The target is a SnoaL-like domain-containing protein from Actinopolyspora.

Target sequence: MDELTKLVERLREGFAAADPEILAELWAGDEDGLVYLAGERARPLRTRDEIARYYRQALDPVGSVDTAEVTDQLVEAGEEWGRAFFRFRFAGRDEASGERFDVDVRISIFAQIRDDRWVLVHYHESSPGPL

Starting binder sequence: MNKLIFDKEAEDSKGNKLPVRVELDENGKYIAIITVDGKEKKAVAKDIDGALVVRFGDALVFMDENGELEPAYYNYSRYYEIAEQIAKAIHASR

Predicted complex (target, then binder):
């Protein structure tokens, strides 16, 4: 299994566990010009600290996760960089009401090698818009 | 005794008016209730790392310390505008 496919699986696992620390650990350091664009936000996050804070803010209200699925995955990796595209379904219930959430997005990531590890430098997700 | 912050109907994305009640309890925690189809349901409303976060199902709203919302490009949640109103009411109460 290539390293970029493993990185996508770790991303899936972090969301499945609703664990901000697992997710934040996947990211490169601040000097690498990071981009995190969540599908609901108009502006990207640009630093590791901003991304980690976003994960804590977005995942704390999650009560349970029953679906965290990667489909339609395309992975291309060179010696020093790679990218992946996939669809991601993320569903469960919020902690307070038990009201269901069910998010279905398309994600593109770019990753680079740092200290012999593949780390994220770019994450862009989108939802299908209304017609 | 809880402090009443908001007690009004708010409109969902389909034009339905839903009762919304927000209170601050004696421990400083927000209690946000949205009544959907006659059933009271609790939203998440709390401060996390310098932002007020409101969540109800697919609706997720962030408001900074200055009362600025993180704008959504498109909003597909039935409840997004209601979550915004909860956040605005809490900010205005501070």
């Amino acid at each position: 299994m290539d390293e970029l496919t493993k990185l996508v699986e770790r991303l899936r696992e972090g969301f499945a566990a609703a664990d901000p620390e697992i997710l934040a650990e996947l990211w490169a350091g601040d000097e690498d010009g990071l981009v995190y664009l969540a599908g609901e936000r108009a502006r990207p996050l640009r630093t590791r600290d901003e991304i980690a804070r976003y994960y804590r803010q977005a995942l704390d209200p999650v009560g349970s996760v029953d679906t965290a699925e990667v489909t339609d995955q395309l992975v291309e990796a060179g010696e020093e960089w790679g990218r992946a595209f996939f669809r991601f379904r993320f569903a469960g219930r919020d902690e307070a009401s038990g009201e269901r959430f069910d998010v279905d997005v398309r994600i593109s990531i770019f990753a680079q090698i740092r200290d012999d590890r593949w780390v994220l430098v770019h994450y862009h997700e989108s939802s299908p818009g209304p017609l | 005794m809880n402090k009443l912050i908001f007690d009004k109907e708010a409109e969902d994305s389909k034009g339905n008016k839903l009762p919304v009640r927000v209170e601050l309890d004696e421990n400083g925690k927000y209690i946000a209730i949205i009544t959907v189809d006659g059933k009271e349901k609790k939203a998440v409303a709390k401060d996390i790392d310098g932002a007020l976060v409101v969540r109800f199902g697919d609706a997720l709203v962030f408001m900074d310390e200055n009362g600025e919302l993180e704008p959504a490009y498109y909003n597909y949640s039935r409840y997004y505008e209601i979550a915004e109103q909860i956040a605005k009411a809490i900010h205005a109460s501070r």

All structures and binding effects described here are computed, and however plausible they seem, none has been measured.

## Trial 1: K42A

Binder Lys42, on strand 4, rests against target Ala96 and shares a backbone hydrogen bond with Ser97. Swapping it for alanine is strongly disfavored by the calculation, and no reliable complex emerges. Alanine can still make backbone bonds, so the loss probably lies in lysine's long side chain or its charge.

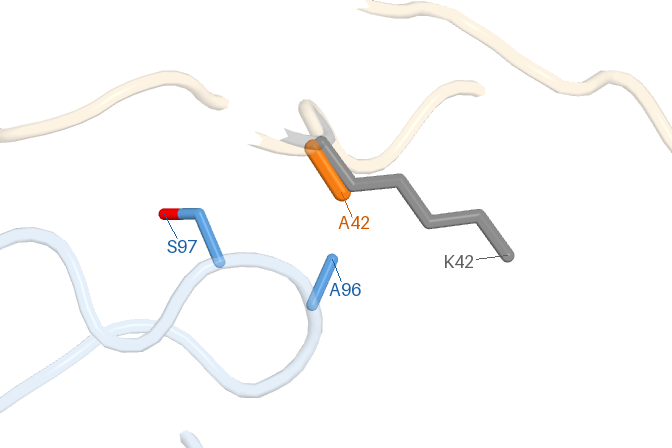
K42A, overlaid on the earlier pose near target Ala96 and Ser97, with the old side chain gray, the new one orange and target residues blue. Here and below, any dashes link polar atoms that lie close in one sampled model; the text goes by what most predictions agree on, which may be fewer bonds.

## Trial 2: L60M

Leu60, on binder strand 7, touches target Ala58. With methionine here, predicted binding is essentially unchanged. Met60 reaches the same alanine, suggesting that either nonpolar side chain can fill the space. Leucine stays.

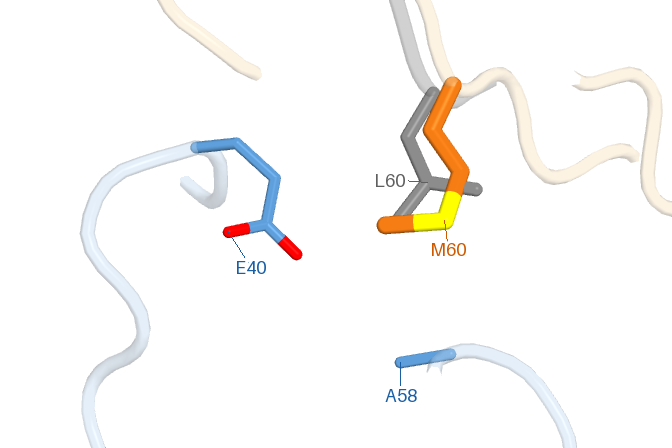
L60M beside target Glu40 and Ala58.

## Trial 3: F56D

Binder Phe56, on strand 6, lies against target Glu99. The aspartate variant ranks about the same and is not kept. Asp56 puts a negative charge close to Glu99, and binder Tyr76 loses touch with target Pro130. The contacts do not explain why this is tolerated, though the phenyl ring may have contributed little.

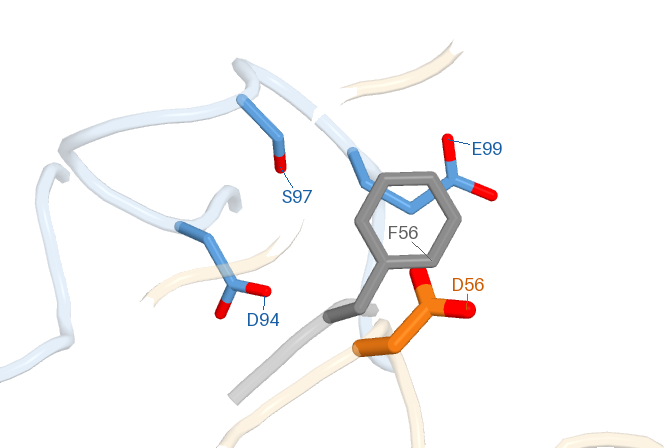
F56D with target Asp94, Ser97 and Glu99.

## Trial 4: F62R

Phe62, on binder strand 7, sits against Tyr54, Gln57 and Ala58 of a target helix. With arginine in its place, the binder is far less likely to bind, by the model, which finds no dependable arrangement for the pair. A flexible, charged side chain is probably a poor substitute for a flat, nonpolar ring on this patch.

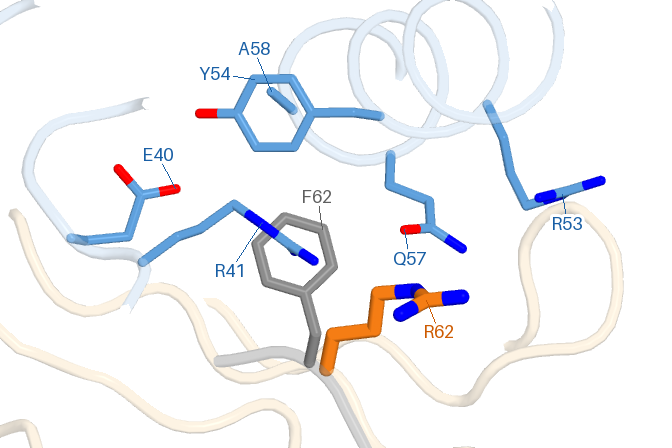
F62R among target Glu40, Arg41, Arg53, Tyr54, Gln57 and Ala58.

## Trial 5: F56Y

This swap adds a hydroxyl to binder Phe56, the ring next to target Glu99. Predicted binding improves, and the variant becomes the working design. Tyr56 keeps the Glu99 contact, adds a hydrogen bond to it and also reaches target Ser97. The likely benefit is a ring that now offers a donor to the nearby carboxylate.

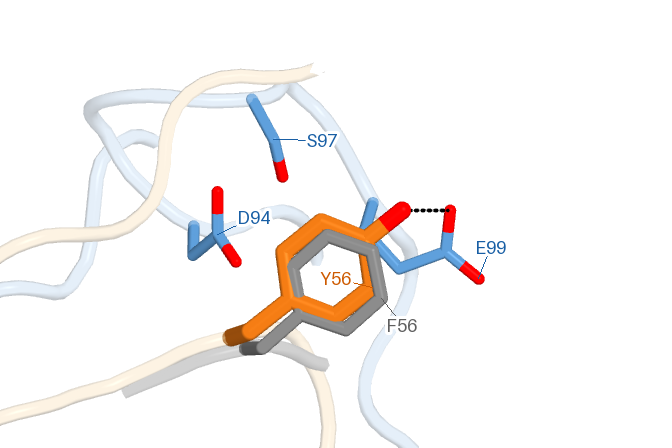
F56Y with target Asp94, Ser97 and Glu99.

## Trial 6: L69I+E70D+P71S

These swaps are neighbors in a binder loop. Leu69 has no lasting target contact, Glu70 forms salt bridges with target Arg41 and Arg43, and Pro71 rests on target Ala42. The combination ranks far better, and all three swaps enter the working design.

Asp70 keeps the Arg41 salt bridge and hydrogen-bonds to the target backbone at Ala42 and Arg43, while its own backbone bonds to Arg41. Ile69 still has no steady partner, and Ser71 only grazes the target loop. Binder Leu60 and Tyr74 now reach target Glu40, and Phe62 reaches Arg41, although binder Lys41 loses its salt bridge to target Glu99. A shorter acid and the removal of proline may let the loops fit more closely, but this trial cannot divide the credit.

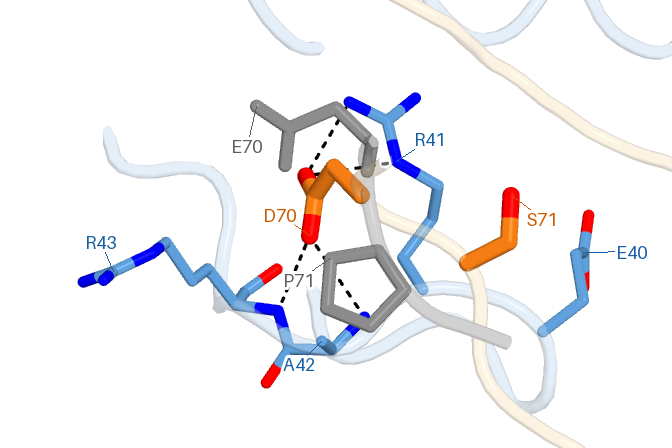
E70D+P71S against target Glu40, Arg41, Ala42 and Arg43.

## Trial 7: Y56H

Binder Tyr56 contacts target Ser97 and Glu99. Histidine is disfavored by the calculation, so tyrosine remains. His56 touches only Glu99, and binder Tyr74 comes away from target Gly39 and Glu40, though the salt bridge between binder Lys41 and target Glu99 returns. The smaller ring may lack the reach that makes tyrosine useful.

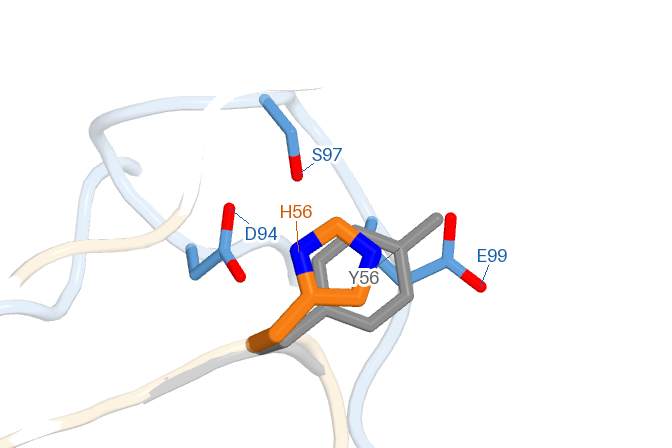
Y56H with target Asp94, Ser97 and Glu99.

## Trial 8: K42R+A51G+F62L

Binder Lys42 meets target Ala96 and Ser97, and Ala51, on strand 6, touches target Gln57. Phe62 now spans target Glu40, Arg41, Tyr54, Gln57 and Ala58. Together the swaps reduce predicted binding and are dropped.

Arg42 keeps lysine's partners, but Gly51 makes only glancing contact and Leu62 retains just Tyr54 and Gln57. Thinner coverage of the target helix and the adjacent loop is a plausible cause, though no swap is isolated.

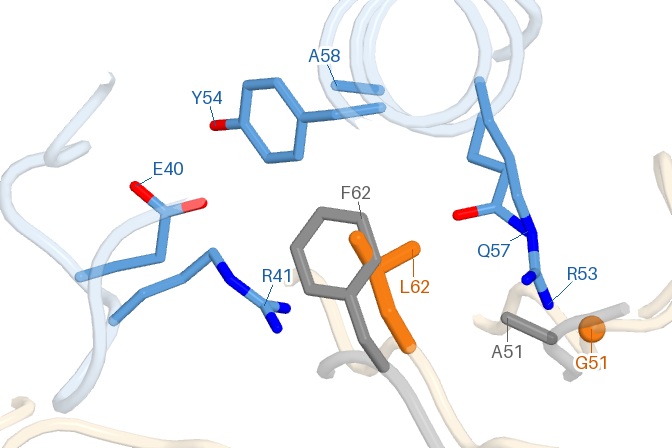
A51G+F62L near target Glu40, Arg41, Arg53, Tyr54, Gln57 and Ala58.

## Trial 9: D58S

Asp58, in the binder loop after strand 6, lies on target Phe101 and hydrogen-bonds to the backbone of Asp102. The calculation favors serine, and D58S joins the working design.

Ser58 keeps the Phe101 contact without the hydrogen bond. Elsewhere, binder Lys41 gains contact with target Ser97, Ile48 meets Pro61, and Arg55 bonds to the backbone of Ala58. Removing a negative charge beside this acidic stretch of the target may be worth more than the lost bond.

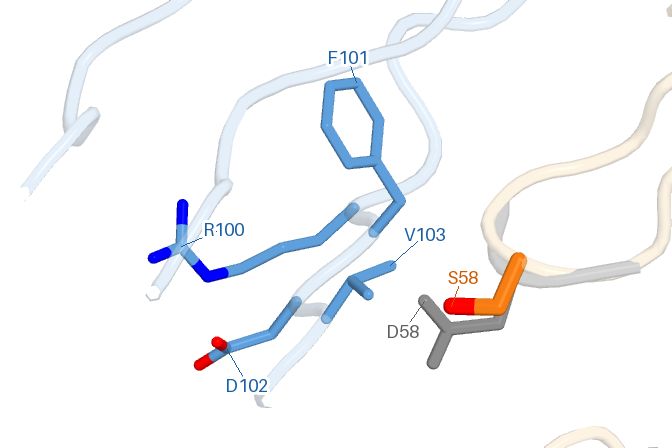
D58S beside target Arg100, Phe101, Asp102 and Val103.

## Trial 10: K42R

Arginine is now tried alone at binder Lys42, which touches target Ala96 and bonds through its backbone to Ser97. The ranking hardly moves, and lysine stays. Arg42 preserves both interactions, while binder Tyr76 picks up target Val103 and Ser127. Set beside K42A, this suggests that a long, basic side chain is what matters. It also points to A51G or F62L as the likelier cost in trial 8.

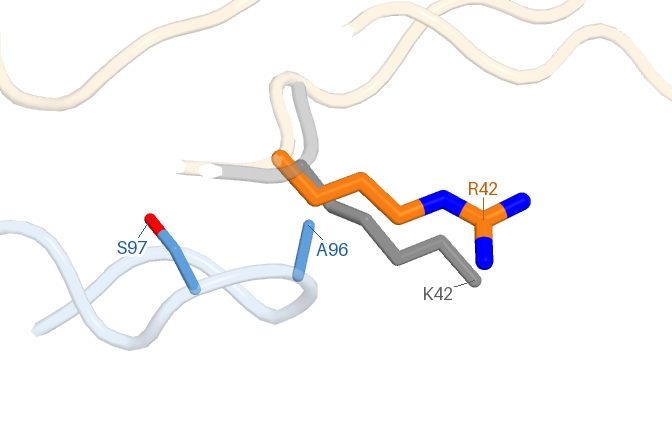
K42R near target Ala96 and Ser97.

## Trial 11: D49E

Binder Asp49, in the loop between strands 5 and 6, touches target Arg53, forms a salt bridge with Arg56 and bonds through its backbone to Gln57. Lengthening it to glutamate sharply reduces predicted binding.

Glu49 keeps all of these interactions, so the local contacts do not explain the result. Farther away, binder Lys41 and Lys42 lose their links to target Ser97, and Val44 leaves Glu95. The extra methylene may shift how the whole sheet sits.

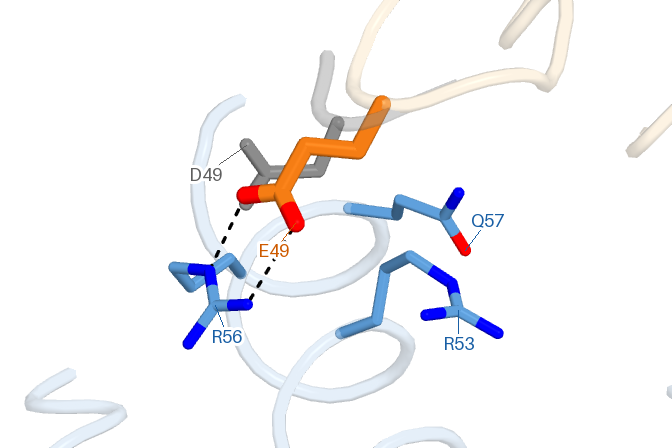
D49E facing target Arg53, Arg56 and Gln57.

## Trial 12: Y56R

In the working design, binder Tyr56 leans on target Glu99, without the hydrogen bond seen earlier. The arginine variant ranks far worse and yields no trustworthy pose. Opposite charges might be expected to pair, yet arginine fails to help here, just as aspartate did no evident harm in place of phenylalanine. Charge alone seems a poor guide to this position.

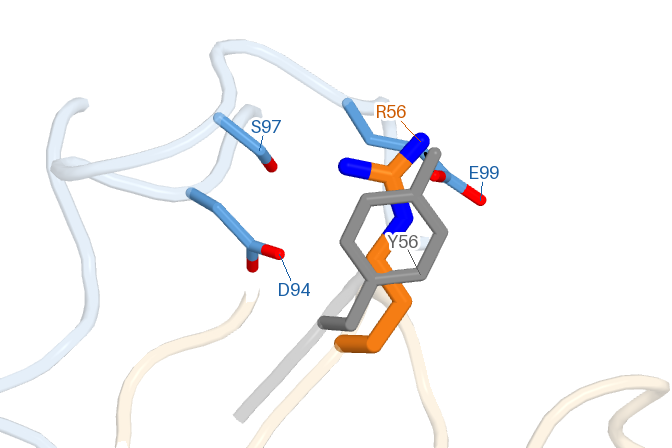
Y56R with target Asp94, Ser97 and Glu99.

## Trial 13: S71E

Binder Ser71 only brushes target Glu40, Arg41 and Ala42. By the model, glutamate here makes the design much less likely to bind. Glu71 is just as loosely engaged, while binder Lys41 and Lys42 lose target Ser97 and Ile48 loses Pro61. The local contacts offer no clear cause, but a larger acid next to target Glu40 and binder Asp70 could be repelled.

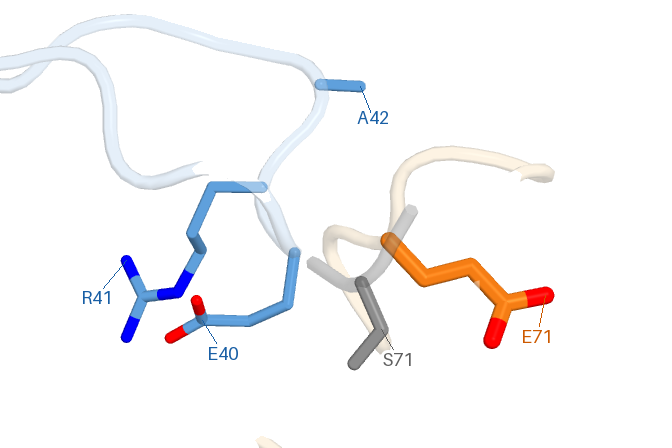
S71E beside target Glu40, Arg41 and Ala42.

## Trial 14: Y74T

Tyr74, farther along the same binder loop, covers target Gly39 and Glu40. Threonine is heavily disfavored by the calculation, with no credible bound structure. Glycine leaves the target backbone exposed for a flat ring to lie on, and short, branched threonine probably cannot cover that surface.

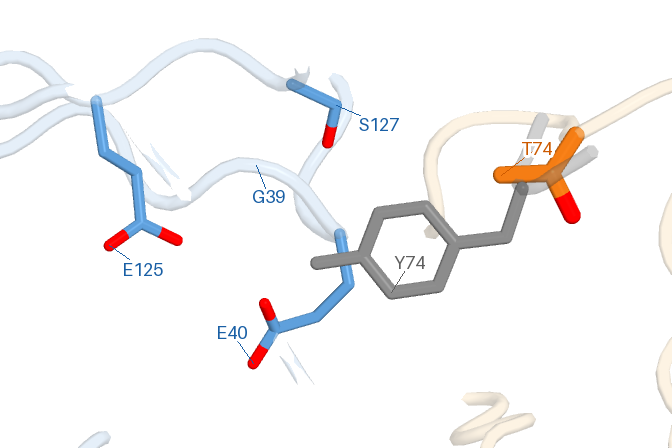
Y74T near target Gly39, Glu40, Glu125 and Ser127.

## Trial 15: G57W

Binder Gly57, just after strand 6, makes a backbone hydrogen bond to target Asp94. Predicted binding drops steeply with tryptophan. The bond is gone, and the indole merely skims target Arg100 and Phe101. Binder Arg55 gains a salt bridge to Asp94, but Lys42 loses its Ala96 contact and its bond to Ser97. This turn probably needs glycine's small size or backbone freedom.

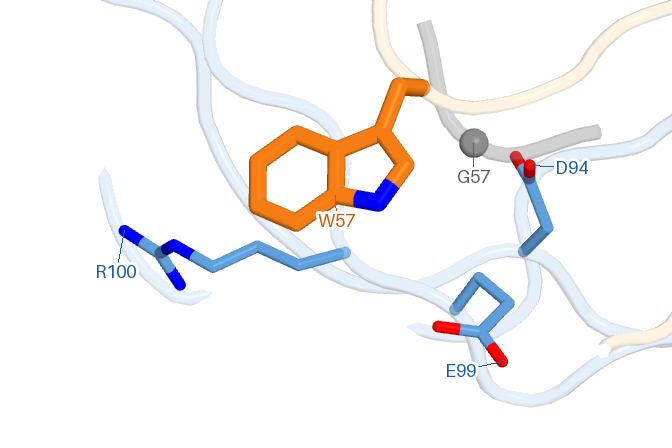
G57W near target Asp94, Glu99 and Arg100.

## Trial 16: D70E

Binder Asp70 forms salt bridges with target Arg41 and Arg43 and hydrogen bonds to the backbone of Ala42 and Arg43. Restoring the original glutamate ranks worse. Glu70 is left with only a backbone-to-backbone bond to Ala42. The charge is the same, so aspartate's shorter reach appears to position the carboxylate better in this loop, which supports a role for E70D in trial 6.

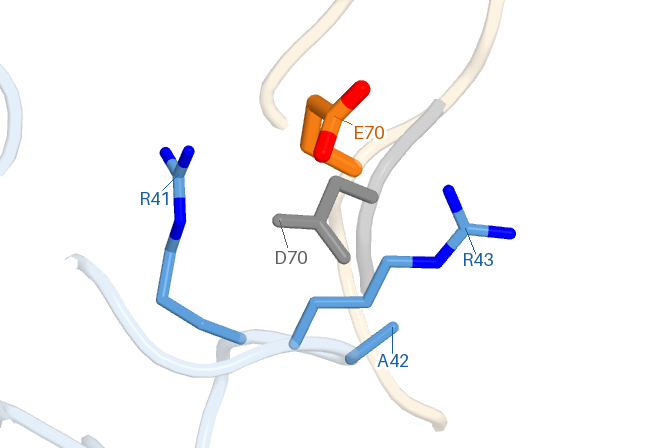
D70E against target Arg41, Ala42 and Arg43.

## Trial 17: V44I

Val44, on binder strand 5, nestles among target Pro61, Glu95 and Ala96. Isoleucine, only slightly larger, ranks far worse. Ile44 has the same partners, but binder Lys46 loses its salt bridge to Glu95, and Lys41 and Lys42 let go of Ser97. The site may already be full, so that added bulk pries the neighboring contacts apart.

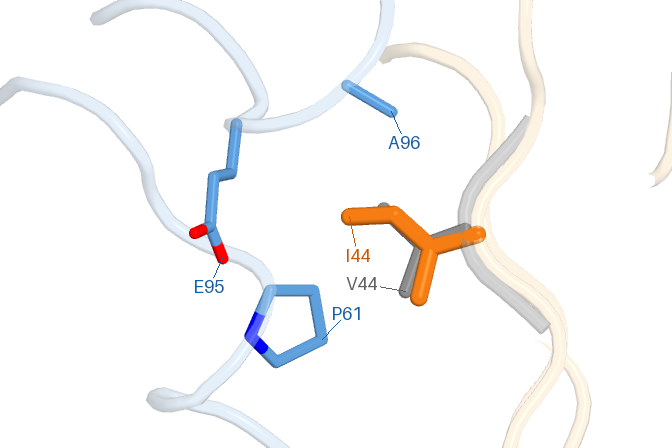
V44I among target Pro61, Glu95 and Ala96.

## Trial 18: K42D+Y56T+D70V

Binder Lys42 engages target Ala96 and Ser97, Tyr56 touches Glu99, and Asp70 holds the loop from Arg41 to Arg43. This combination is far less likely to bind, by the model, and produces no convincing complex. It reverses the charge at 42, removes the ring at 56 and takes away the carboxylate at 70. Any of these could contribute, and their effects cannot be separated.

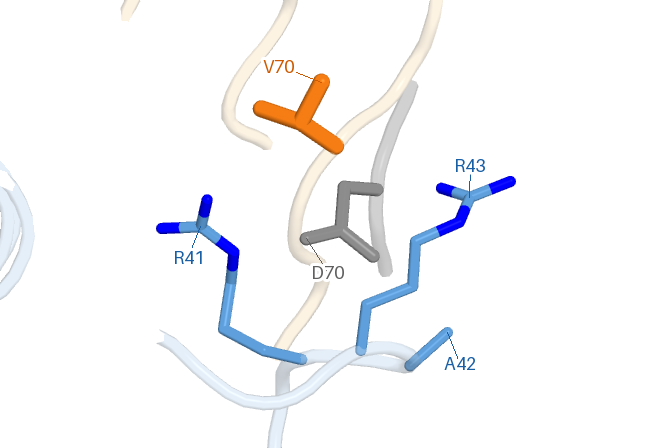
D70V, overlaid on the earlier pose near target Arg41, Ala42 and Arg43.

## Trial 19: A51S+L60I+F62L

Binder Ala51 touches target Gln57, Leu60 touches Glu40, and Phe62 bridges the Glu40 loop and the Tyr54 helix. Predicted binding is greatly reduced, and the working design stands.

Ser51 gains a hydrogen bond to Gln57, and Ile60 reaches both Glu40 and Ala58, but Leu62 again loses Glu40, Arg41 and Ala58. The binder's strand 4 also parts from target Ser97. F62L appears in both this trial and trial 8, making it a suspect, though it is never tested alone.

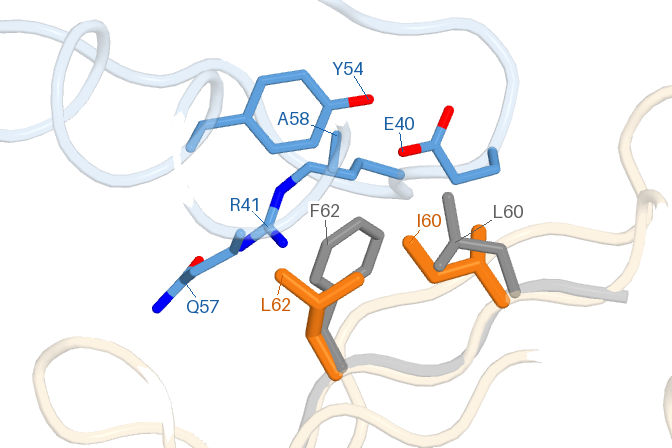
L60I+F62L among target Glu40, Arg41, Tyr54, Gln57 and Ala58.

## The final design

The best design comes from trial 9 and carries F56Y+D58S+L69I+E70D+P71S. It ranks far better than the starting binder, and its interface is predicted with confidence.

Final binder sequence: MNKLIFDKEAEDSKGNKLPVRVELDENGKYIAIITVDGKEKKAVAKDIDGALVVRYGSALVFMDENGEIDSAYYNYSRYYEIAEQIAKAIHASR

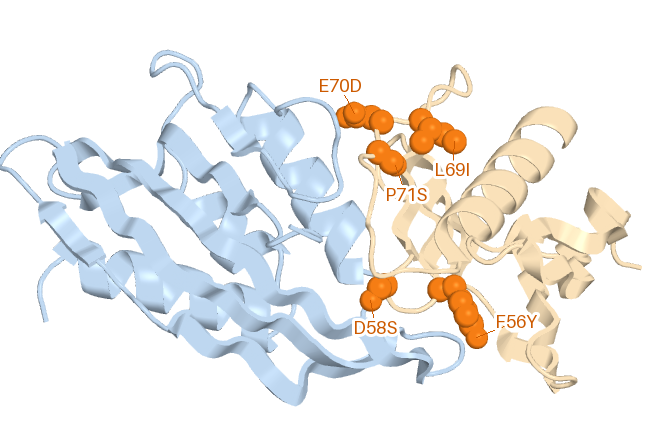
The final complex, with the target pale blue, the binder pale orange and side chains that differ from the start as orange spheres.

## What this target wants

On the target helix around Tyr54 and Gln57, the predictions favor a broad nonpolar ring at binder position 62 that also reaches the Glu40 loop. They prefer aspartate to glutamate at both 49, facing target Arg56, and 70, facing target Arg41 and Arg43. Tyrosine suits 74, over target Gly39, and serine is preferred to glutamate at 71. Position 60 accepts leucine or methionine, at least in the starting design.

Along the target stretch from Asp94 to Asp102, the predictions favor lysine or arginine at binder position 42, valine at 44, tyrosine at 56, glycine at 57 and serine at 58. Binder Lys46, Ile48 and Arg55 also contact the target in the final model, but no trial tests them.

The changes to avoid, on these predictions, are extra bulk at 44 or 57, longer acids at 49 or 70, glutamate at 71, arginine at 56 or 62, and short side chains at 42 or 74. Fit seems to matter as much as chemical class, since even one added carbon can carry a large predicted cost.